# Mutating a nanobody against a Bacteroidota nuclear pore complex subunit

The target is a nuclear pore complex subunit from Bacteroidota, or possibly one domain of it.

Target sequence: MKDFVLEKTVKTPYVNCDSKSGVIKIIGRSIPENPEEFYLSIFDWIDKYFENPQKETTVNVQLEYINSGSSKFIMELFQRLQDYHDKGFLSKINWYYEEDDEAVLELGKHYQSMINIPFKLIEIY

Starting nanobody, numbered sequentially along the chain: QVQLVESGGGSVQPGESLRLSCQASGRISDFLYTAWYRQAPGKQRELVARIFFFNRTNYGDSAWGRFTISRDNTRNTVYLQMTSLNVEDTAVYYCNGGIFRGSRTIKVVDYWGRGTQVTVSS

The two are predicted to dock like this:
């Protein structure tokens, strides 16, 4: 299984999908002009990874900015993980927010309220 | 400001079908989700069905495989197809939609229609 890495840009987050550890990281700003093109590559990797996944898969999300286009794809990402979790492929989500960032915290709470797998809100300093 | 306007309610006999429609004034494809809720007299408002941008759906316990939510982005409309209706389905049905507001104002804003009455009686 080939790992998947996208470097951070002004408009798109750093992405690291590591098949050996089962750890997925999405870190930065998500304001792409074409969010479908950006996120579908991540979904394709995830679907392939879950053909032979690690015992537990962890998705770490730390976003400074997110637009409405991206928010829909982030929801789909989480729901895709929930589908695999319901099939017995254990998955969990960590949502990181900075201490003073009420907006990112409230967005994380909103996602958490709609997702039925382990979903932690983690403050960072 | 987005408006959501329900239609298709009315009175039917048990066992009959109805299709509810919800028309949005903005682009329904901009919504993170759209949904149908209902509220019977003396009860709390409850989720009937929700459809997300990628067509994933959630159904409340009340739907029992009898109701189907769908979305037509070209008509800016969300539908609730209700079949095998019974008197317990009598309620006001509300259209709901949530949209994420931009990076500077990070929140989900919920919009609600005024509701349409569905009455099931013999």
């Amino acid at each position: 299984m080939k790992d998947f890495v996208l470097e951070k840009t002004v408009k798109t987050p750093y992405v690291n999908c590591d098949s050996k550890s089962g750890v997925i990281k999405i870190i930065g700003r998500s304001i792409p002009e074409n969010p479908e093109e950006f996120y579908l590559s991540i979904f394709d990797w995830i679907d392939k990874y879950f053909e032979n996944p690690q015992k537990e898969t962890t998705v770490n999300v730390q976003l400074e900015y997110i637009n409405s286009g991206s928010s829909k794809f982030i929801m789909e990402l989480f729901q895709r993980l929930q589908d695999y979790h319901d099939k017995g492929f254990l998955s969990k989500i960590n949502w990181y927010y900075e201490e003073d960032d009420e907006a990112v915290l409230e967005l994380g709470k909103h996602y958490q309220s709609m997702i039925n797998i382990p979903f932690k809100l983690i403050e960072i300093y | 400001q987005v408006q959501l306007v329900e239609s298709g309610g009315g009175s039917v006999q048990p066992g009959e079908s109805l299709r509810l429609s919800c028309q949005a004034s903005g682009r329904i494809s901009d919504f993170l989700y759209t949904a149908w809720y209902r509220q019977a007299p003396g009860k709390q408002r409850e989720l009937v069905a929700r459809i997300f941008f990628f067509n994933r759906t959630n159904y409340g316990d009340s739907a029992w495989g009898r109701f189907t939510i769908s979305r037509d982005n070209t008509r800016n409309t969300v539908y609730l197809q209700m079949t095998s209706l019974n008197v317990e389905d009598t309620a006001v049905y509300y259209c709901n939609g949530g949209i994420f507001r931009g990076s500077r104002t990070i929140k989900v804003v919920d919009y609600w229609g005024r509701g349409t009455q569905v009455t099931v009686s013999s």

All structures and binding effects described here are computed, not measured.

## Trial 1: L32D, F53D and S103I

With L32D, F53D and S103I, predicted binding is weaker, and the starting design stays. Binder Leu32 originally rests against target Lys72 and Met75, and binder Phe53 against target Lys72 and Phe73, while Ser103 only grazes the target's Tyr65. The variant cannot be placed reliably. Putting carboxylates against largely nonpolar surfaces is a plausible cause, though no mutation is tested alone.

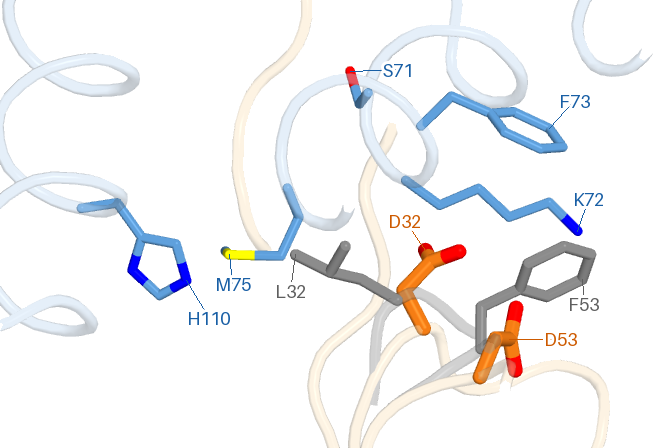
L32D and F53D near target Lys72, Phe73 and Met75, with old side chains in gray, new ones in orange and target residues in blue. In every panel, a dashed line is a polar contact in that particular model; the text counts only contacts that most of the models share.

## Trial 2: F54I and F100L

F54I and F100L bring a large predicted loss and are dropped. Binder Phe54, in CDR2, lies on target Phe73 and Glu76, while Phe100, in CDR3, covers target Ile66, Asn67, Ser68, Ser71 and Leu107. Both replacements remain hydrophobic, yet no dependable binding mode emerges. Removing rings from two loops at once may leave too little surface in contact.

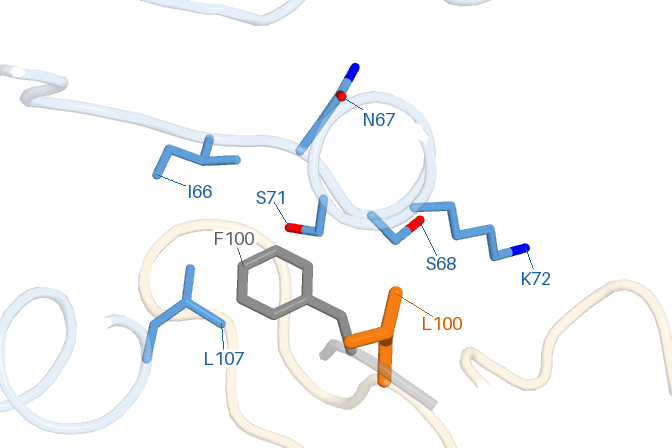
F100L beside target Ile66, Asn67, Ser68, Ser71 and Leu107.

## Trial 3: L32A and V108I

Predicted affinity is essentially unchanged by L32A and V108I, so the starting design remains. Binder Ala32 loses target Met75 and only skims Lys72, while binder Ile108 meets target His110 as valine did. Elsewhere, some contacts form and the binder's Phe52 leaves target Met114. Leu32 appears dispensable, unless the other changes mask its loss.

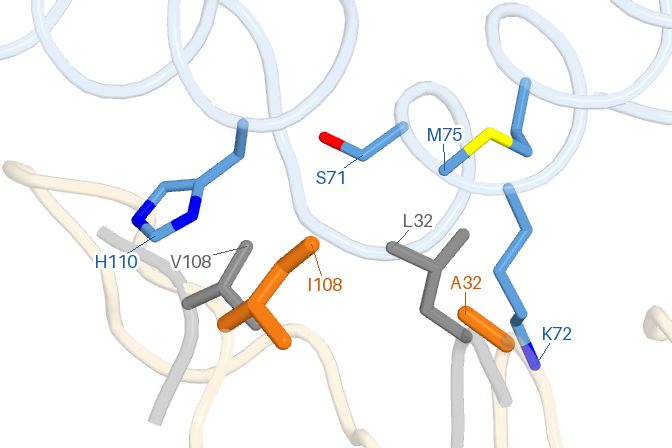
L32A and V108I with target Lys72, Met75 and His110.

## Trial 4: G98I and V108I

The modelled interface improves with G98I and V108I, making this the best design so far. Binder Gly98 has no steady target contact, whereas Ile98 just reaches target His110. Binder Ile108 keeps its contact with that histidine, and Phe100 gains one. Since V108I also appears in the neutral third trial, G98I is the likelier contributor, perhaps by supporting CDR3, but its effect is not isolated.

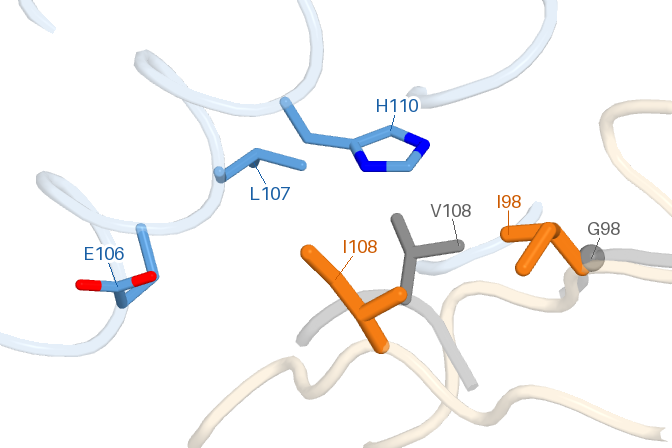
G98I and V108I near target Glu106, Leu107 and His110.

## Trial 5: I98V and F100E

Predicted affinity decreases with I98V and F100E, and neither is kept. Binder Val98 brushes target His110 much as isoleucine does. Binder Glu100 stays against target Ser71 and Leu107 and hydrogen-bonds to the serine, but lacks phenylalanine's contacts with target His110 and Tyr111. The new bond probably fails to repay the cost of taking a charge out of water and placing it beside a leucine.

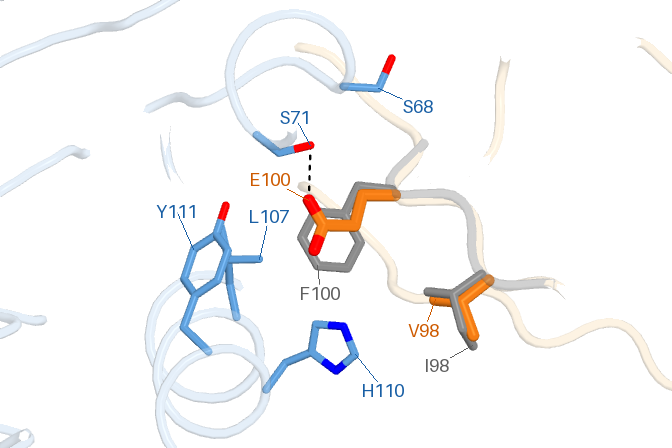
F100E and I98V among target Ser71, Leu107, His110 and Tyr111.

## Trial 6: F52L, R56Q and F100R

Together, F52L, R56Q and F100R are predicted to diminish binding sharply and are discarded. In the best design so far, binder Phe52 sits on target Met75, Gln79 and Met114, and binder Arg56 forms salt bridges with target Glu76 and Asp83. The variant has no trustworthy placement. It removes a ring, neutralizes the partner of those acids and puts a charge at the position facing target Leu107, any of which could be costly.

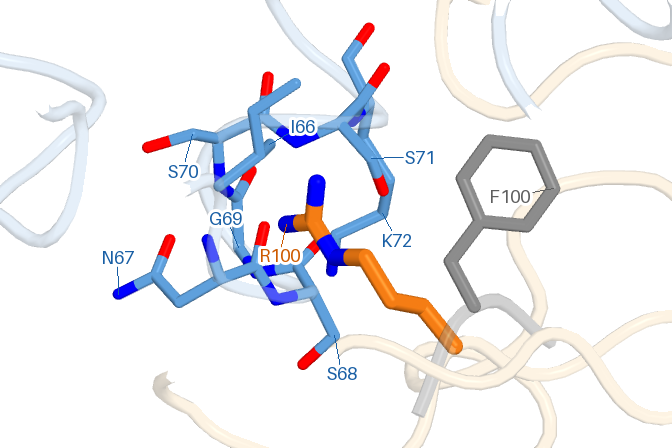
F100R, superimposed on the earlier design's pose, near target Asn67, Ser68, Ser71 and Lys72.

## Trial 7: F54L, R56F and F100L

F54L, R56F and F100L make predicted binding far weaker and are not carried forward. The new contacts are uncertain, but phenylalanine at binder position 56 cannot form salt bridges with target Glu76 and Asp83. As in the second trial, the binder also loses its rings at positions 54 and 100 together, which may add to the damage.

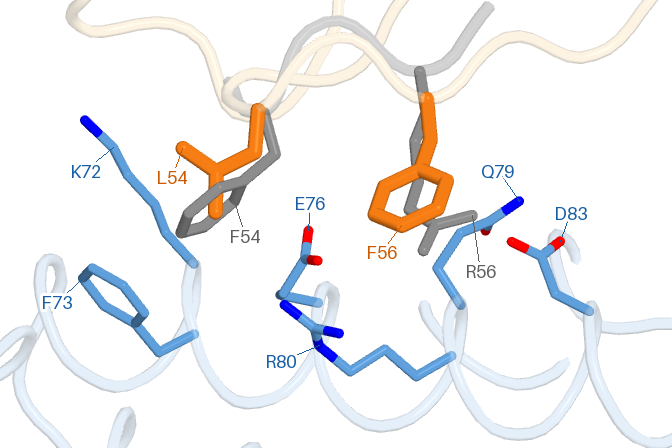
R56F and F54L with target Phe73, Glu76, Gln79 and Asp83.

## Trial 8: L32G, R56M and I106L

After L32G, R56M and I106L, the modelled interface deteriorates severely, so the best design so far stands. No credible arrangement of the complex is found. Methionine keeps much of the length of binder Arg56 but none of its charge, again suggesting that the target's acids favor a cation. Glycine may also loosen CDR1, and leucine alters the shape of a side chain that meets target Ile66.

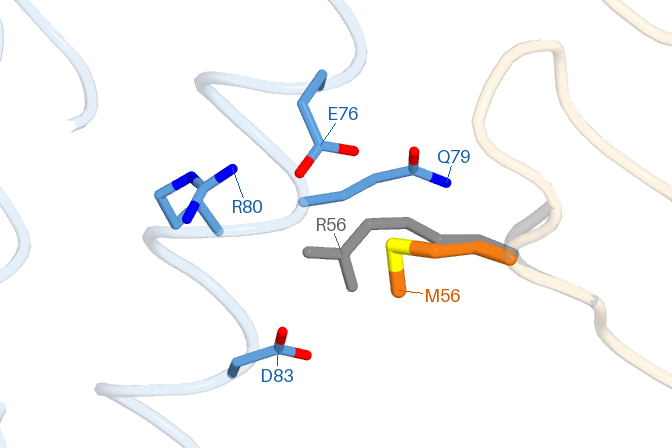
R56M, laid onto the earlier design's pose, beside target Glu76, Gln79, Arg80 and Asp83.

## Trial 9: R56K

R56K alone increases predicted affinity and joins the best design so far. Binder Lys56 retains the salt bridge with target Asp83, gives up Glu76 and hydrogen-bonds to Gln79. Binder Phe54 trades target Phe73 for Gln79, while binder Arg50 and Phe100 gain target Met114 and Lys72, respectively. The smaller cation seems to preserve a useful charge pair while letting its neighbors settle.

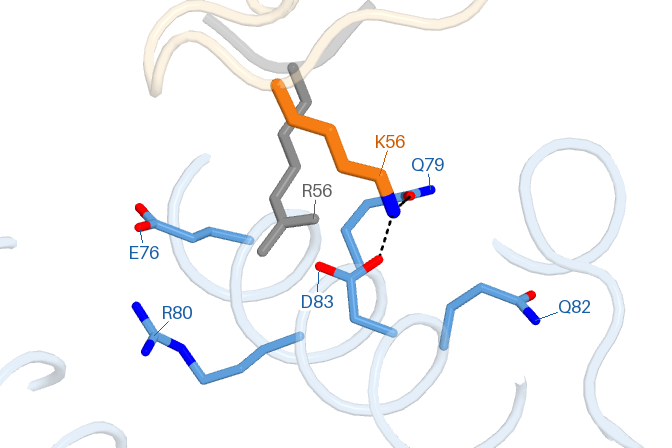
R56K facing target Glu76, Gln79 and Asp83.

## Trial 10: S29T, F54M and G102S

S29T, F54M and G102S produce a large predicted loss and are set aside. Binder Thr29 preserves the backbone hydrogen bond to target Lys72. Binder Met54 touches target Phe73 and Glu76, missing the ring's contacts with Met75 and Gln79.

Binder Ser102 makes new contacts, including a hydrogen bond to target Tyr65, but glycine's backbone-to-backbone bond with target Ser68 gives way to a different link. Binder Ile106 also loses target Asn67 and Ser68. The missing ring, a disturbed CDR3 or both could be responsible.

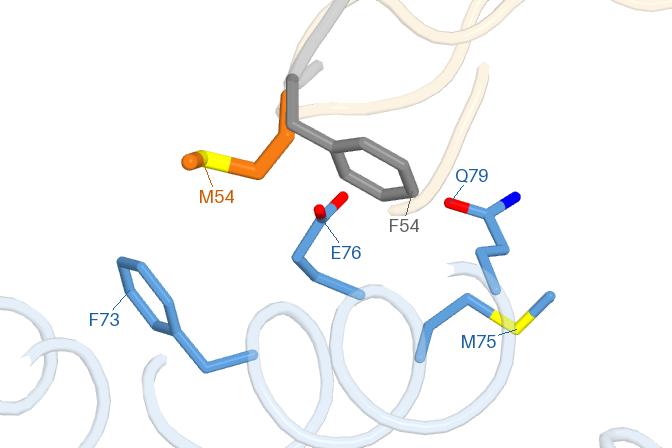
F54M with target Phe73, Met75, Glu76 and Gln79.

## Trial 11: F52D, F53K and F100Y

With F52D, F53K and F100Y, predicted affinity decreases steeply, and all three are rejected. Charges replace the binder rings that cover target Lys72, Phe73, Met75, Gln79 and Met114, probably spoiling a broad hydrophobic contact. Tyrosine adds a hydroxyl to the binder ring near target Ser71 and Leu107, but the complex is too uncertain to show whether it fits.

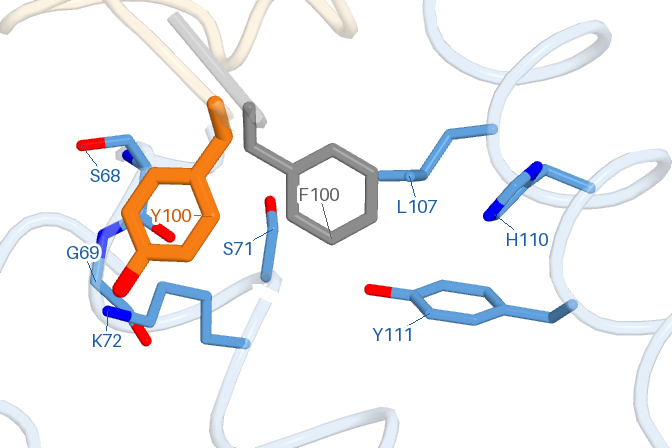
F100Y, overlaid on the earlier design's pose, among target Ser68, Ser71, Leu107 and His110.

## Trial 12: F53W, F100L and T105R

The combination of F53W, F100L and T105R is predicted to boost binding and becomes the best design so far. Binder Trp53 stays on target Lys72 and Phe73 and adds a hydrogen bond to the lysine's backbone, which phenylalanine's ring cannot offer. Binder Arg105 forms a salt bridge with target Asp101 and leans on Ala103, where threonine hardly reached the surface.

Binder Leu100 keeps only target Ser71 and Leu107, but binder Ile106 now reaches both too, and Ile98 closes on target His110. F100L, twice part of a large predicted loss, is thus tolerated here, with Phe54 intact. Whether it helps or is merely offset remains unknown.

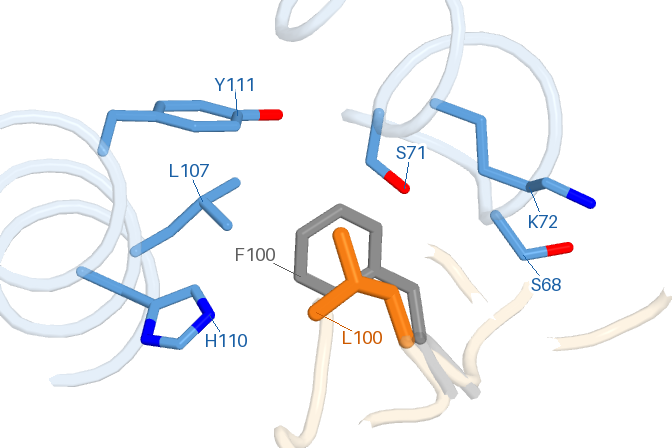
F100L near target Ser71, Lys72, Leu107 and His110.

## Trial 13: R104I

R104I leaves predicted binding about the same and is not adopted. Binder Ile104 loses arginine's hydrogen bond to target Tyr65, but still lies against that ring and pairs its backbone with that of target Ile66. Those retained contacts apparently matter more than the charge.

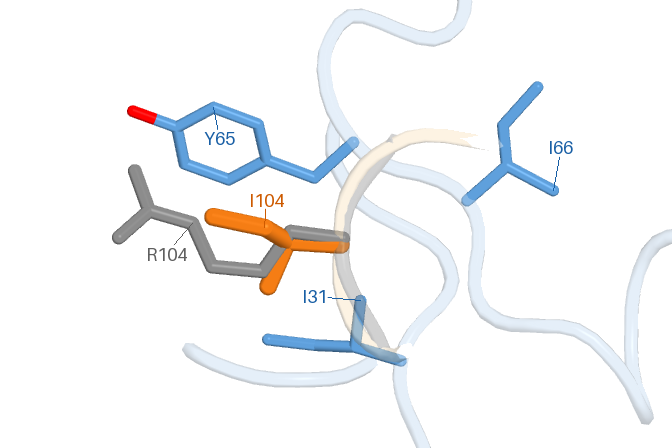
R104I beside target Ile31, Tyr65 and Ile66.

## Trial 14: T34M, S103D and R104I

When T34M and S103D accompany R104I, predicted binding is weaker, and the set is dropped. R104I is neutral alone, which points toward the other two. The contacts do not explain the loss: binder position 34 still has no steady target contact, and Asp103 grazes target Ile31, Ile66 and Asn67 just as serine does.

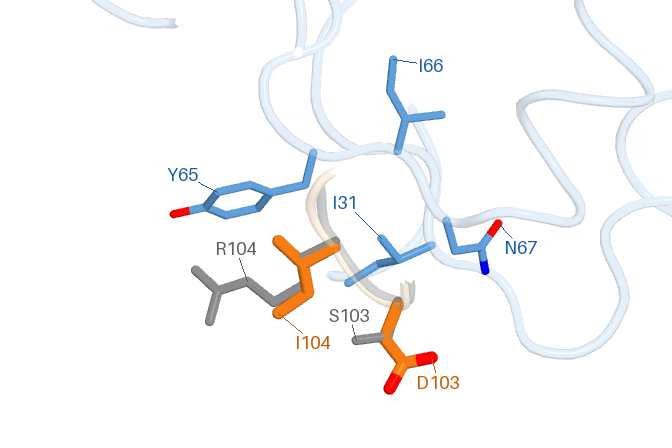
R104I and S103D with target Ile31, Tyr65, Ile66 and Asn67.

## Trial 15: S29G, F52L and R105N

S29G, F52L and R105N cause the modelled interface to deteriorate greatly and are not retained. Binder Gly29 keeps the backbone bond to target Lys72. Binder Leu52 holds target Gln79 but loses Met75 and Met114, and binder Asn105 forfeits the salt bridge with target Asp101. The backbone pairing of binder Arg104 with target Ile66 also disappears. Weakening CDR2 and CDR3 together probably accounts for the size of the loss.

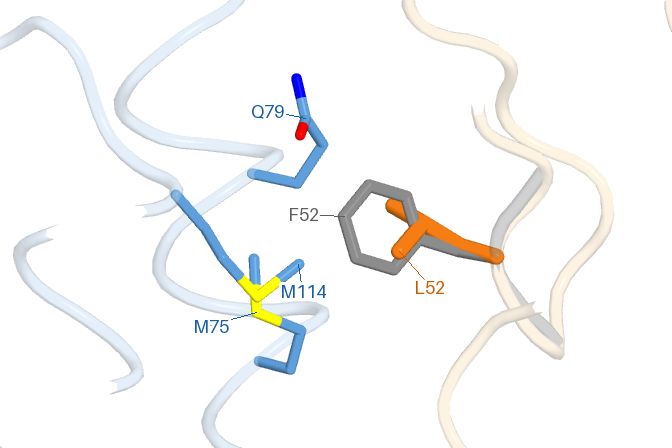
F52L against target Met75, Gln79 and Met114.

## Trial 16: I106V

Predicted affinity holds roughly steady with I106V, and isoleucine stays. Binder Val106 retains target Ile66, Asn67 and Leu107 but no longer reaches Ser68 or Ser71, suggesting that these serine contacts add little.

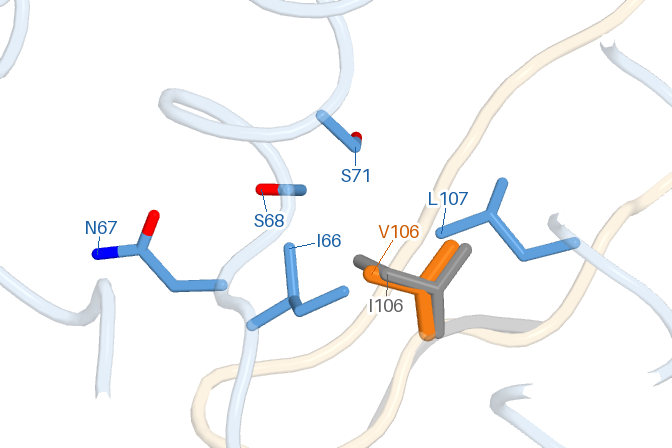
I106V among target Ile66, Asn67, Ser68, Ser71 and Leu107.

## The design with F53W, R56K, G98I, F100L, T105R and V108I

The best design overall comes from trial 12 and includes the mutations of trials 4 and 9. Its predicted binding is far stronger than that of the starting nanobody, and its interface is modelled with confidence.

Final sequence: QVQLVESGGGSVQPGESLRLSCQASGRISDFLYTAWYRQAPGKQRELVARIFWFNKTNYGDSAWGRFTISRDNTRNTVYLQMTSLNVEDTAVYYCNGIILRGSRRIKIVDYWGRGTQVTVSS

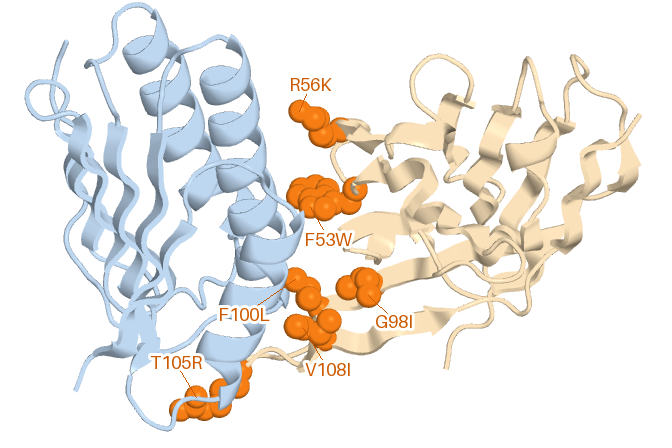
The final complex, with the target in pale blue, the binder in pale orange and the mutated side chains as orange spheres.

## What this target wants from a binder

The predictions favor aromatic side chains at binder positions 52 to 54, covering the target helix from Lys72 to Gln79 and nearby Met114, with tryptophan at 53 adding a hydrogen bond. They also favor cations opposite the target's acids. Lysine at binder position 56, paired with target Asp83, is the only predicted gain traced to a single mutation, while arginine at 105 pairs with target Asp101.

In CDR3, hydrophobic residues at 98, 100, 106 and 108 suit the surface around target Leu107 and His110, with some freedom of size at 100 and 106. Binder Gly102 and position 104 pair their backbones with target Ser68 and Ile66, and 104 accepts either arginine or isoleucine.

Although the evidence comes mostly from combined mutations, the predictions argue against placing charges at binder positions 52, 53 or 100, removing the rings at 52 or 54, neutralizing 56 or 105, and disturbing the backbone bonds of CDR3.